Tuning a nanobody against a PIN domain

The target, a PIN domain from Bacillota: MTAVIDTCVIIDALQSREPFSADAQKLFLAVSNRQFDGILTAKSITDIFYILRRSLHNDALTKECIHKLFVLFDIADTFAVDCQIALGAQTKDYEDAVMIETAKRIGADCIITRNLKDYTAVGIPVYSPADFLSRLTENE

The starting nanobody: QVQLVESGGALVQPGGSLRLSCAASGFSIRNANSRWYRQAPGKEREWVAGMVGVLIVTSYEDSVKGRFTISRDDARNTVYLQMNSLKPEDTAVYYCNVLRGRDYWGQGTQVTVSS

Predicted starting complex, target first:
């Protein structure tokens, strides 16, 4: 099972953001145990770097974290066509629409995000971290 | 009642060692990001060492690399800074910081390195 993981879920895990951090951190454990294939987009990698660097105040530490993300997750390219198609999407947040188009283009099985209401009618299954984790245990 | 309390600061001779502790209460430091800062008299607070707990990644300011080690004991809910080969330039107030959604700071502990 392959899932594209929203940037905010990754940040929730890395910065221990309450109340979301516990389930987000369980996703990191599930990926490291190879229970599913977690995918981040190249666009998300740049967003994660920006957000982490502002809180860690150290470029070298931030780059080492990015390196670890490349080890744990598969990274999908963000194409110009994803951005172009996203311009016509009904999704409120343009950046979310870009991630949705990338997920659909690569044939991912689902998207993992904590903001389910922002992902109506997107043409690919969308789960919260908690929902996705319980589906992993059901399929074992 | 979120609180961070540093301890372990002391007067030591050059070449000596100290272990600073940062005990957290009111929240768990498990998988949280932990950092140590220091501030010498008349200078700005500077970053010394950091740990991203979820990835188990550490990094150090160049002048302390190889001499200082950041670590964490989840059972004791405590962050440590092991400081070896201490130099007079390491003299400062050392502050613990934990990022868990937001920054939490301790009150600081004084380290003095002199003969």
């Amino acid at each position: 099972m392959t899932a594209v993981i929203d940037t905010c879920v990754i940040i929730d895990a890395l910065q221990s953001r309450e109340p979301f951090s516990a389930d987000a951190q369980k996703l990191f454990l599930a990926v490291s145990n190879r229970q599913f294939d977690g995918i981040l987009t190249a666009k998300s990698i740049t967003d994660i770097f920006y957000i982490l660097r502002r809180s860690l105040h150290n470029d070298a530490l931030t780059k080492e974290c990015i390196h670890k993300l490349f080890v744990l997750f598969d990274i999908a390219d963000t194409f110009a066509v994803d951005c172009q198609i996203a311009l016509g999407a009904q999704t409120k947040d343009y950046e979310d629409a870009v991630m949705i188009e990338t997920a659909k283009r690569i044939g991912a099985d689902c998207i993992i995000t904590r903001n389910l209401k922002d992902y109506t009618a997107v043409g690919i299954p969308v789960y919260s971290p908690a929902d996705f984790l319980s589906r992993l245990t059901e399929n074992e | 009642q979120v609180q961070l309390v540093e301890s372990g600061g002391a007067l030591v001779q050059p070449g000596g060692s100290l272990r600073l502790s940062c005990a957290a209460s009111g929240f768990s430091i498990r998988n949280a990001n932990s950092r140590w800062y220091r501030q010498a008299p008349g200078k700005e607070r500077e970053w010394v060492a950091g740990m991203v707990g979820v990835l188990i990644v550490t990094s150090y300011e160049d002048s302390v690399k190889g001499r200082f080690t950041i670590s964490r004991d989840d059972a004791r809910n405590t962050v440590y800074l092991q400081m070896n080969s201490l130099k007079p330039e390491d003299t400062a107030v050392y502050y613990c910081n934990v990022l868990r959604g937001r920054d939490y700071w301790g009150q600081g502990t004084q380290v003095t390195v002199s003969s």

The site combines helical target residues, including Leu14, Phe28, Leu56, Leu61 and Cys65, with loops at Ser16 to Glu18 and His57 to Asn58. The nanobody meets it with all three binding loops (CDRs) and part of its framework. Numbering is sequential along each chain, with no antibody scheme.

Every structure and outcome here is a model's prediction, untested in the lab. Each candidate makes swaps in the nanobody and is compared with the current lead, initially the starting sequence.

1. This candidate changes asparagine 31 to arginine in CDR1, and valine 52 to proline and valine 54 to alanine in CDR2. Asn31 hydrogen-bonds to the target's Ser16 and Gln25, Val52 meets target Leu56, Leu61 and Cys65, and Val54 meets target Leu14, Gln25 and Phe28. Predicted binding is far weaker. The model cannot place the nanobody reliably, so lost hydrogen bonds, a distorted loop and reduced hydrophobic contact all remain possible causes.

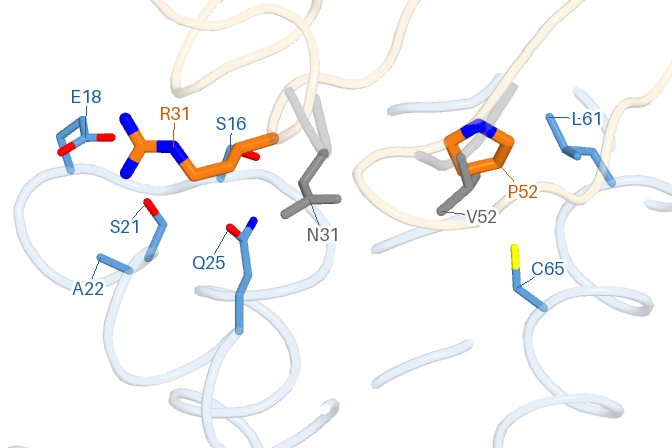
Asparagine 31 to arginine and valine 52 to proline, overlaid on the earlier pose near target Gln25 and Leu61, with old side chains gray, new ones orange and target residues blue. These views use one predicted model apiece and draw its polar contacts as dashes; the text counts only contacts that most of the models share.

2. The swaps are arginine 35 to lysine, serine 59 to tyrosine and leucine 99 to glutamate, one in each CDR. The old residues respectively hydrogen-bond to the backbone of target Ser55, touch target Leu61 and touch target Gln15. The candidate ranks better and becomes the current lead. Lys35 keeps the backbone bond and adds contact with target Leu56, Tyr59 spreads across target Asn58, Ala60 and Leu61, and Glu99 hydrogen-bonds to target Ser55. Any of these could help.

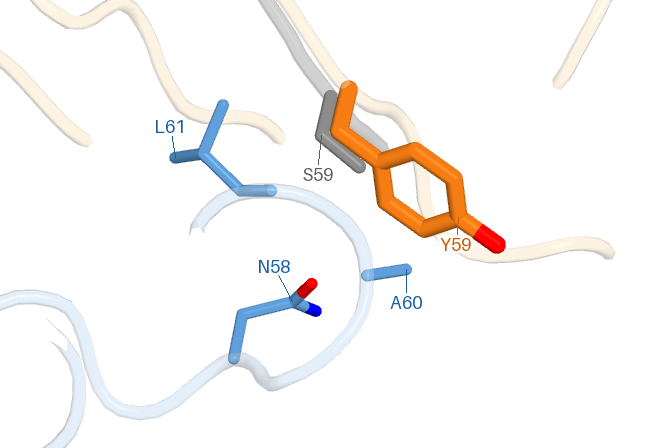
Serine 59 to tyrosine, beside target Asn58, Ala60 and Leu61.

3. Valine 54 to leucine lengthens the side chain facing the target's Leu14, Gln25 and Phe28. The swap is predicted to strengthen binding and is carried forward. Leucine keeps those neighbors and also reaches target Ala13, which suggests that its extra carbon fills room valine leaves in a largely hydrophobic pocket.

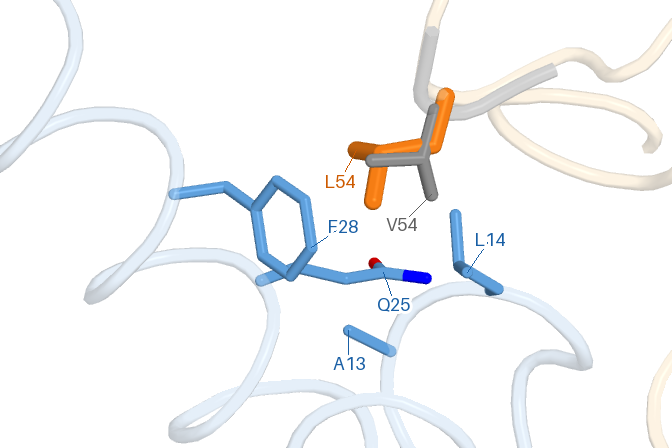
Valine 54 to leucine, among target Ala13, Leu14, Gln25 and Phe28.

4. Alanine 32 to lysine in CDR1 comes with isoleucine 56 to glycine and threonine 58 to isoleucine in CDR2. Ala32 grazes target Ser16, Ile56 has no lasting partner, and Thr58 brushes target Leu61. This candidate scores above the current lead and replaces it. Lys32 rests against Ser16, while Gly56 and Ile58 still contribute little direct contact. The nanobody's Val57 trades target Lys68 for Leu61, so a small CDR2 adjustment may be involved, though no single swap can take the credit.

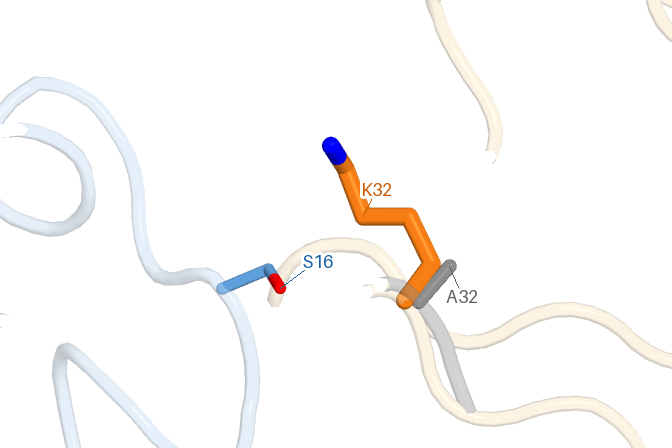
Alanine 32 to lysine, next to target Ser16.

5. Next come lysine 35 to tyrosine, leucine 54 to phenylalanine and glutamate 99 to glutamine. Lys35 engages target Ser55 and Leu56, Leu54 fills its pocket, and Glu99, in CDR3, now hydrogen-bonds to both Gln15 and Ser55 of the target. The result ranks far worse. Tyr35 loses the Ser55 backbone bond, Phe54 loses Leu14, and Gln99 bonds only to the Ser55 backbone. The bond from framework Tyr37 to target His57 also goes, so the cost may be spread widely.

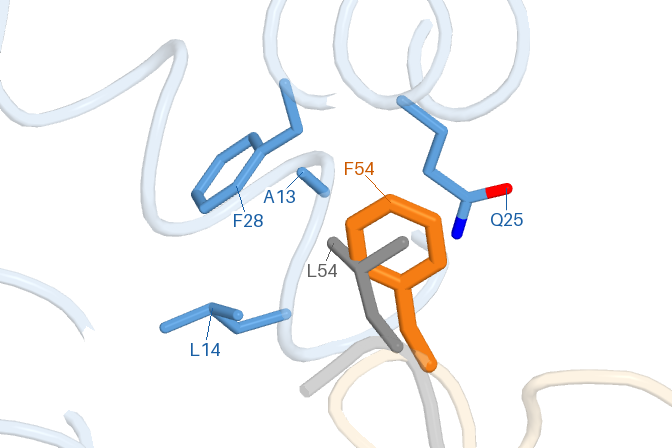
Leucine 54 to phenylalanine, with target Ala13, Leu14, Gln25 and Phe28.

6. Tyrosine 59 to serine removes the ring lying against target Ala60 and Leu61. Predicted binding is about the same, and the current lead stays. Serine touches only Leu61. The ring therefore seems dispensable here, hinting that the gain in candidate 2 owes more to its other swaps.

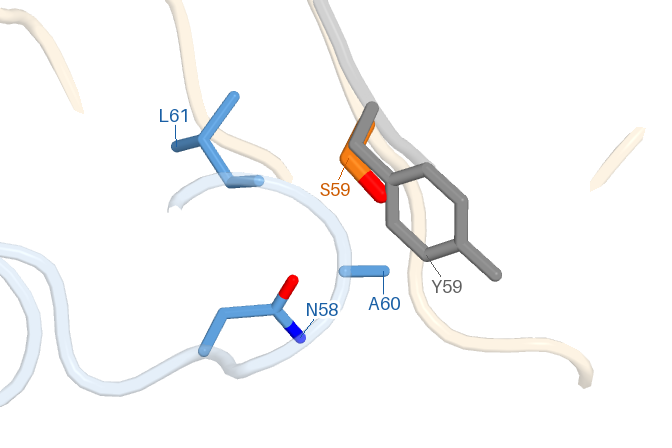
Tyrosine 59 to serine, beside target Asn58, Ala60 and Leu61.

7. This candidate combines asparagine 31 to valine, glycine 50 to alanine and leucine 54 to isoleucine. Asn31 hydrogen-bonds to target Gln25, Gly50 in CDR2 skims target Leu61, and Leu54 reaches target Ala13. It scores far below the current lead. Val31 touches Gln25 but cannot make the side-chain bond, Ala50 still only skims Leu61, and Ile54, branched closer to the backbone, misses Ala13. The nanobody's Asn33 and Lys35 also slip off target Leu56, so several losses may add up.

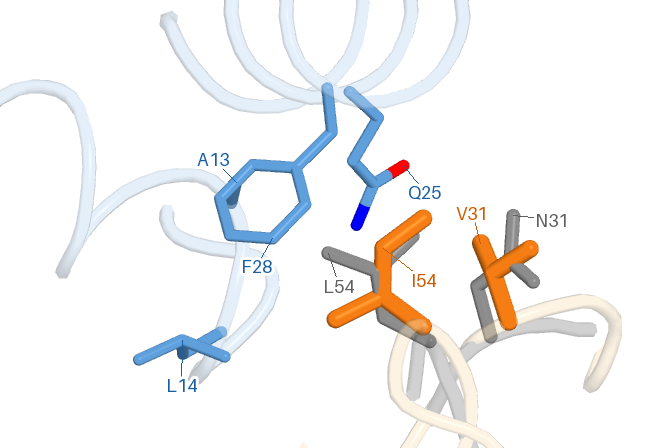
Leucine 54 to isoleucine and asparagine 31 to valine, near target Ala13, Leu14, Gln25 and Phe28.

8. The swaps are asparagine 33 to aspartate, leucine 54 to arginine and aspartate 103 to arginine. Asn33 hydrogen-bonds to the backbone of target Leu14, Leu54 sits against Leu14 and Phe28, and Asp103 in CDR3 lightly touches target Ser55 and His57. Predicted binding is much weaker, with no dependable docked structure. Aspartate lacks asparagine's hydrogen-bond donor, and arginine brings charge to a greasy pocket; either could be responsible.

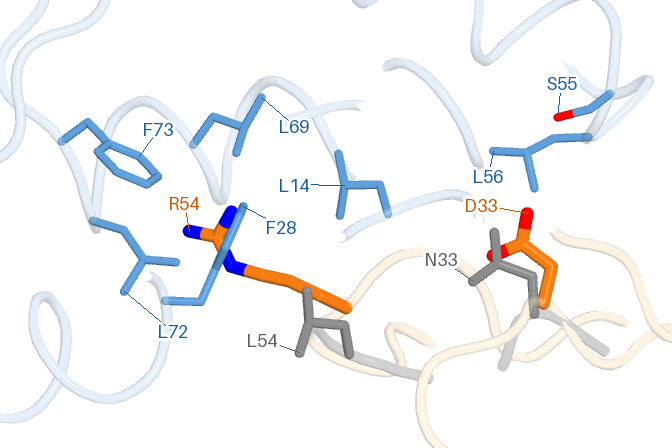
Leucine 54 to arginine and asparagine 33 to aspartate, overlaid on the earlier pose near target Leu14, Phe28 and Leu56.

9. Glutamate 99 to leucine restores the starting residue at a position that hydrogen-bonds to target Gln15 and Ser55. The candidate ranks worse. Leucine still touches Gln15 but makes neither bond. Because this swap comes alone, it shows that glutamate contributes, probably by accepting hydrogen bonds from these polar neighbors.

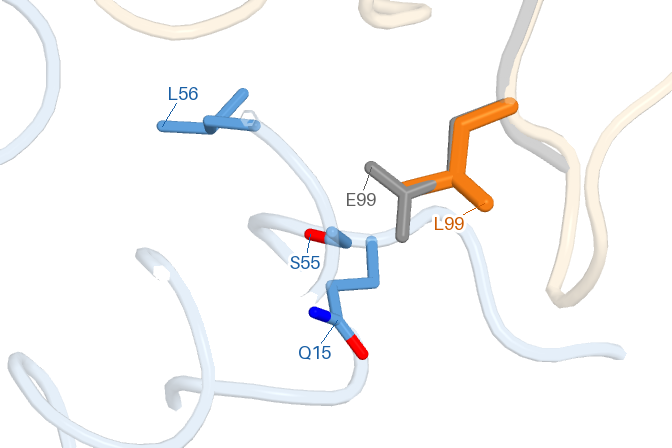
Glutamate 99 to leucine, near target Gln15, Ser55 and Leu56.

10. Asparagine 33 to tyrosine joins glycine 50 to proline and glycine 101 to arginine. Asn33 engages target Leu14 and Leu56, Gly50 sits at the edge of target Leu61, and Gly101 in CDR3 makes backbone-to-backbone hydrogen bonds with target Gln15 and Ser16. Together they are predicted to weaken binding greatly, and the nanobody's placement becomes uncertain. Every swap adds bulk, and replacing glycines restricts the backbone, so crowding or altered loop shape is a reasonable guess.

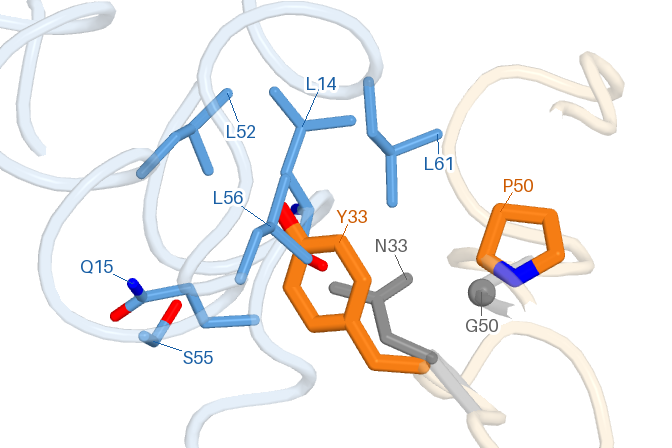
Asparagine 33 to tyrosine and glycine 50 to proline, overlaid on the earlier pose near target Leu14, Leu56 and Leu61.

11. Glutamate 99 to alanine cuts the side chain spanning target Gln15 and Ser55 back to a methyl group. This scores far below the current lead. Alanine makes no sustained contact with the target, giving up both the hydrogen bonds and the contact with Gln15 that leucine retains, which may explain the larger cost.

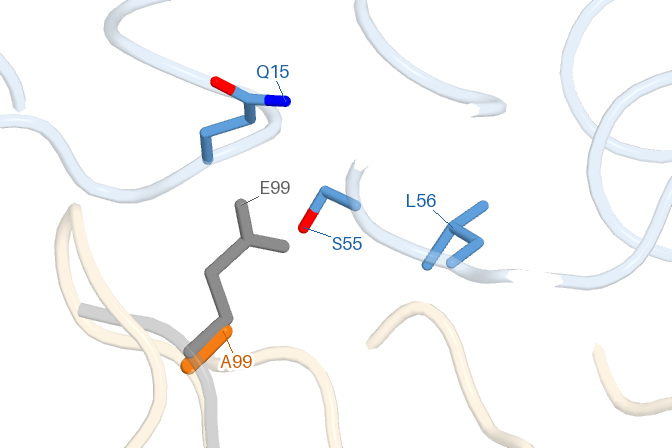
Glutamate 99 to alanine, near target Gln15, Ser55 and Leu56.

12. Glutamate 99 to serine offers a small hydroxyl to the same target partners, Gln15 and Ser55. Predicted binding is weaker. Serine holds on to neither, suggesting that the position needs reach as well as polarity. The contacts do not explain why serine costs less than alanine.

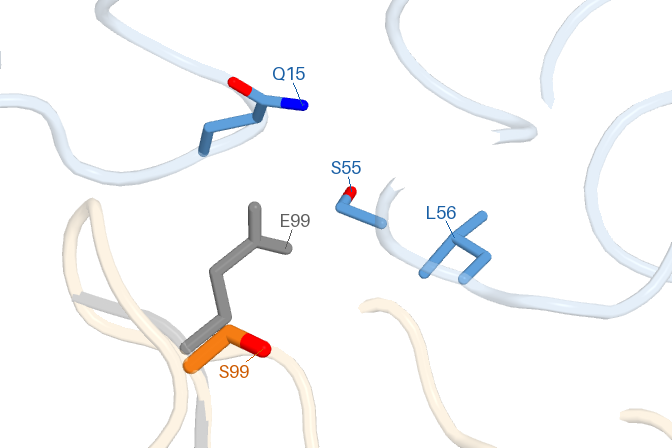
Glutamate 99 to serine, near target Gln15, Ser55 and Leu56.

13. Leucine 54 to phenylalanine returns on its own, in the pocket formed by target Ala13, Leu14, Gln25 and Phe28. It ranks worse. The ring keeps Gln25 and Phe28 but loses Ala13 and Leu14, and the nanobody's Gly101 loses its backbone bond to target Ser16. A rigid ring seems to seat less well than leucine, so size alone does not account for the pocket's preference.

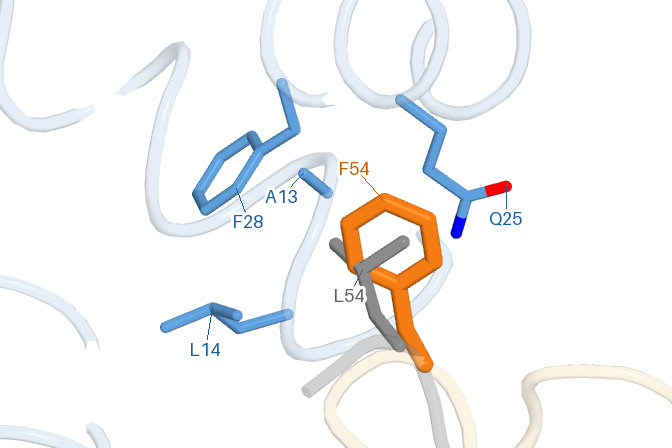
Leucine 54 to phenylalanine, among target Ala13, Leu14, Gln25 and Phe28.

14. Arginine 100 to lysine keeps a positive charge in CDR3. Arg100 forms a salt bridge with target Glu18 in the starting design, but in the current lead it only brushes Gln15, Ser16 and Glu18. The candidate scores about level and is not kept. Lysine is just as loosely engaged, which fits a peripheral position.

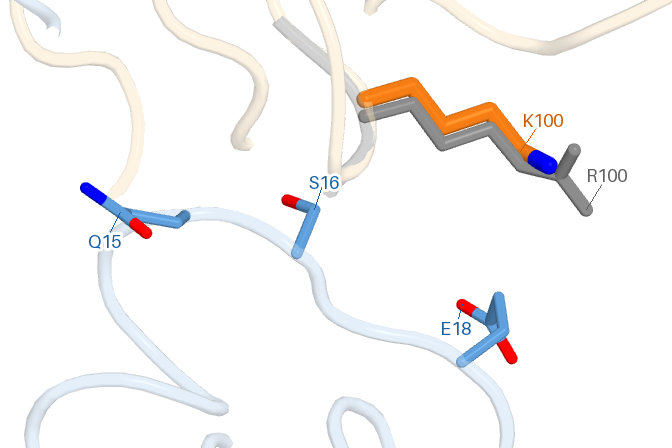
Arginine 100 to lysine, beside target Gln15, Ser16 and Glu18.

15. Leucine 54 to methionine comes with arginine 100 to phenylalanine and aspartate 103 to glutamate. Leu54 occupies the pocket by target Phe28, while Arg100 and Asp103 make only glancing contacts. Predicted binding is essentially unchanged, so the current lead stays. Met54 trades target Ala13 for Leu29, Phe100 leans on target Glu18, and Glu103 touches target Ser55 and hydrogen-bonds to His57. Meanwhile the nanobody's Asn31 and Tyr37 lose their hydrogen bonds, so gains and losses may cancel.

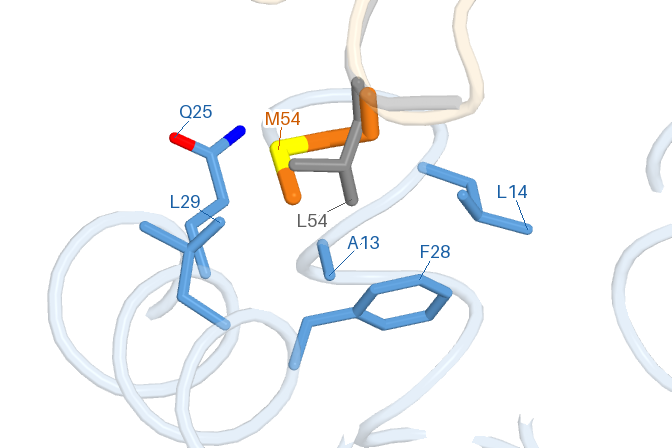
Leucine 54 to methionine, with target Ala13, Leu14, Gln25, Phe28 and Leu29.

16. This candidate changes leucine 55 to phenylalanine, isoleucine 58 to tyrosine and glutamate 99 to tyrosine. Leu55 in CDR2 nestles among target Leu14, Phe28, Cys65 and Lys68, Ile58 grazes target Leu61, and Glu99 bonds to target Gln15 and Ser55. It ranks far worse. Phe55 extends to target Leu69 and Leu72, and Tyr58 stays marginal, while Tyr99 touches glutamate's partners without hydrogen-bonding. That loss is a likely contributor given the single swaps at 99, leaving the effect of Phe55 unknown.

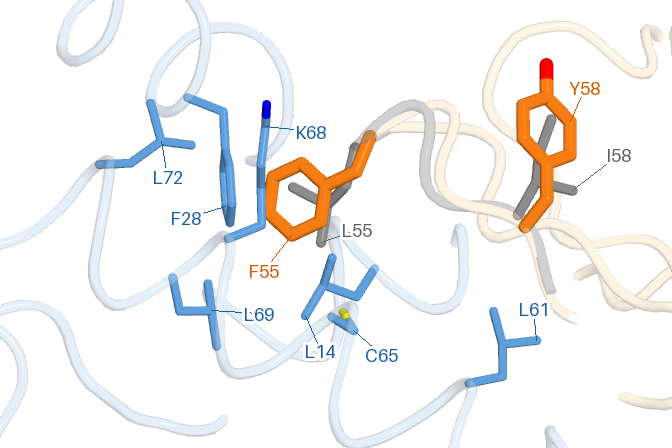
Leucine 55 to phenylalanine and isoleucine 58 to tyrosine, near target Phe28, Leu61, Cys65, Leu69 and Leu72.

17. Lysine 35 to arginine and tyrosine 59 to serine restore starting residues, alongside arginine 100 to isoleucine. Lys35 engages target Ser55 and Leu56, Tyr59 covers target Ala60 and Leu61, and Arg100 hovers near target Glu18. The combination is predicted to weaken binding. Arg35 keeps the Ser55 bond but loses Leu56, and framework Trp47 loses contact with target His57 and Leu61. Ser59 is neutral alone and Ile100 remains peripheral, so suspicion falls on Arg35, although it is not isolated.

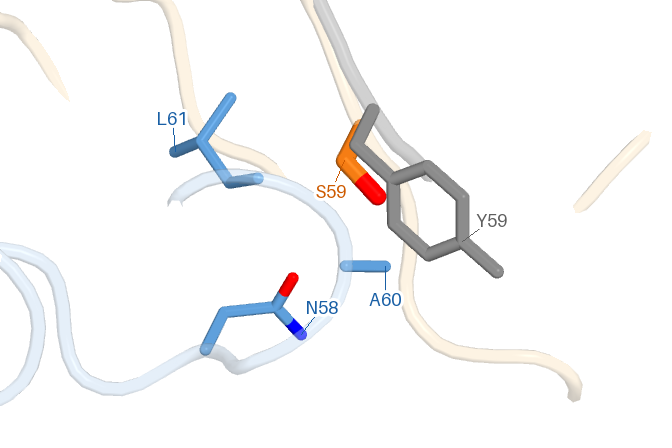
Tyrosine 59 to serine, with target Asn58, Ala60 and Leu61.

18. Tyrosine 59 to glutamate puts a charge where the ring meets target Ala60 and Leu61. The ranking hardly moves, and the current lead stays. Glutamate keeps both contacts, though the nanobody's Trp47 loses Leu61. Accepting a ring, a small hydroxyl or an acid suggests a fairly exposed position.

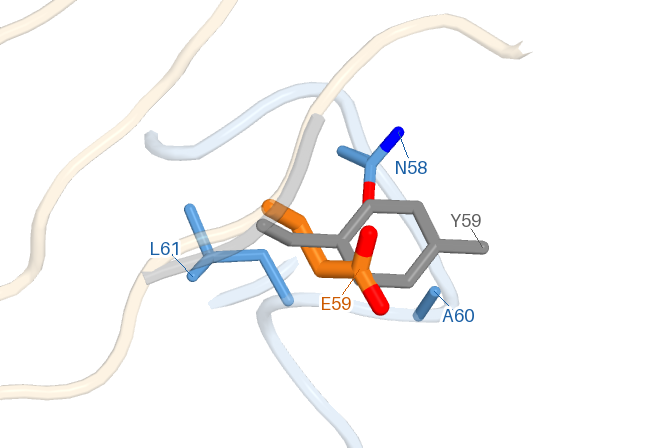
Tyrosine 59 to glutamate, beside target Asn58, Ala60 and Leu61.

The best design overall is candidate 4, which carries Lys32, Lys35, Leu54, Gly56, Ile58, Tyr59 and Glu99. It ranks far better than the start, and its interface is predicted with confidence.

Final sequence: QVQLVESGGALVQPGGSLRLSCAASGFSIRNKNSKWYRQAPGKEREWVAGMVGLLGVIYYEDSVKGRFTISRDDARNTVYLQMNSLKPEDTAVYYCNVERGRDYWGQGTQVTVSS

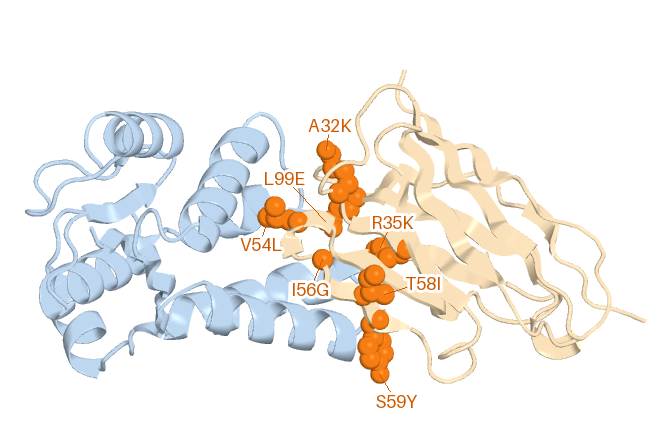
The final complex, with the target pale blue, the nanobody pale orange and side chains that differ from the start as orange spheres.

For this target, the predictions favor a well-fitted hydrophobic CDR2 with polar anchors around it. The nanobody's Val52, Leu54, Leu55 and Val57 cover the helical surface around target Leu14, Phe28, Leu61 and Cys65. At 54, leucine beats valine and phenylalanine, while flexible methionine may be tolerated. At 99, the preference is for glutamate, long and polar enough to hydrogen-bond to target Gln15 and Ser55; short or nonpolar replacements are best avoided.

On less direct evidence, the predictions favor keeping the nanobody's Asn31, Asn33 and Lys35 for their hydrogen bonds to target Gln25 and the Leu14 and Ser55 backbones. The same goes for Gly101, paired with the target's backbone, and framework Tyr37 and Trp47, which engage the His57 loop. Positions 59 and 100 appear to allow some freedom. Prolines in CDR2, charge at 54, and bulk at 33 or 101 appear only in combinations that rank far worse, so they merit caution even though their individual costs are unknown.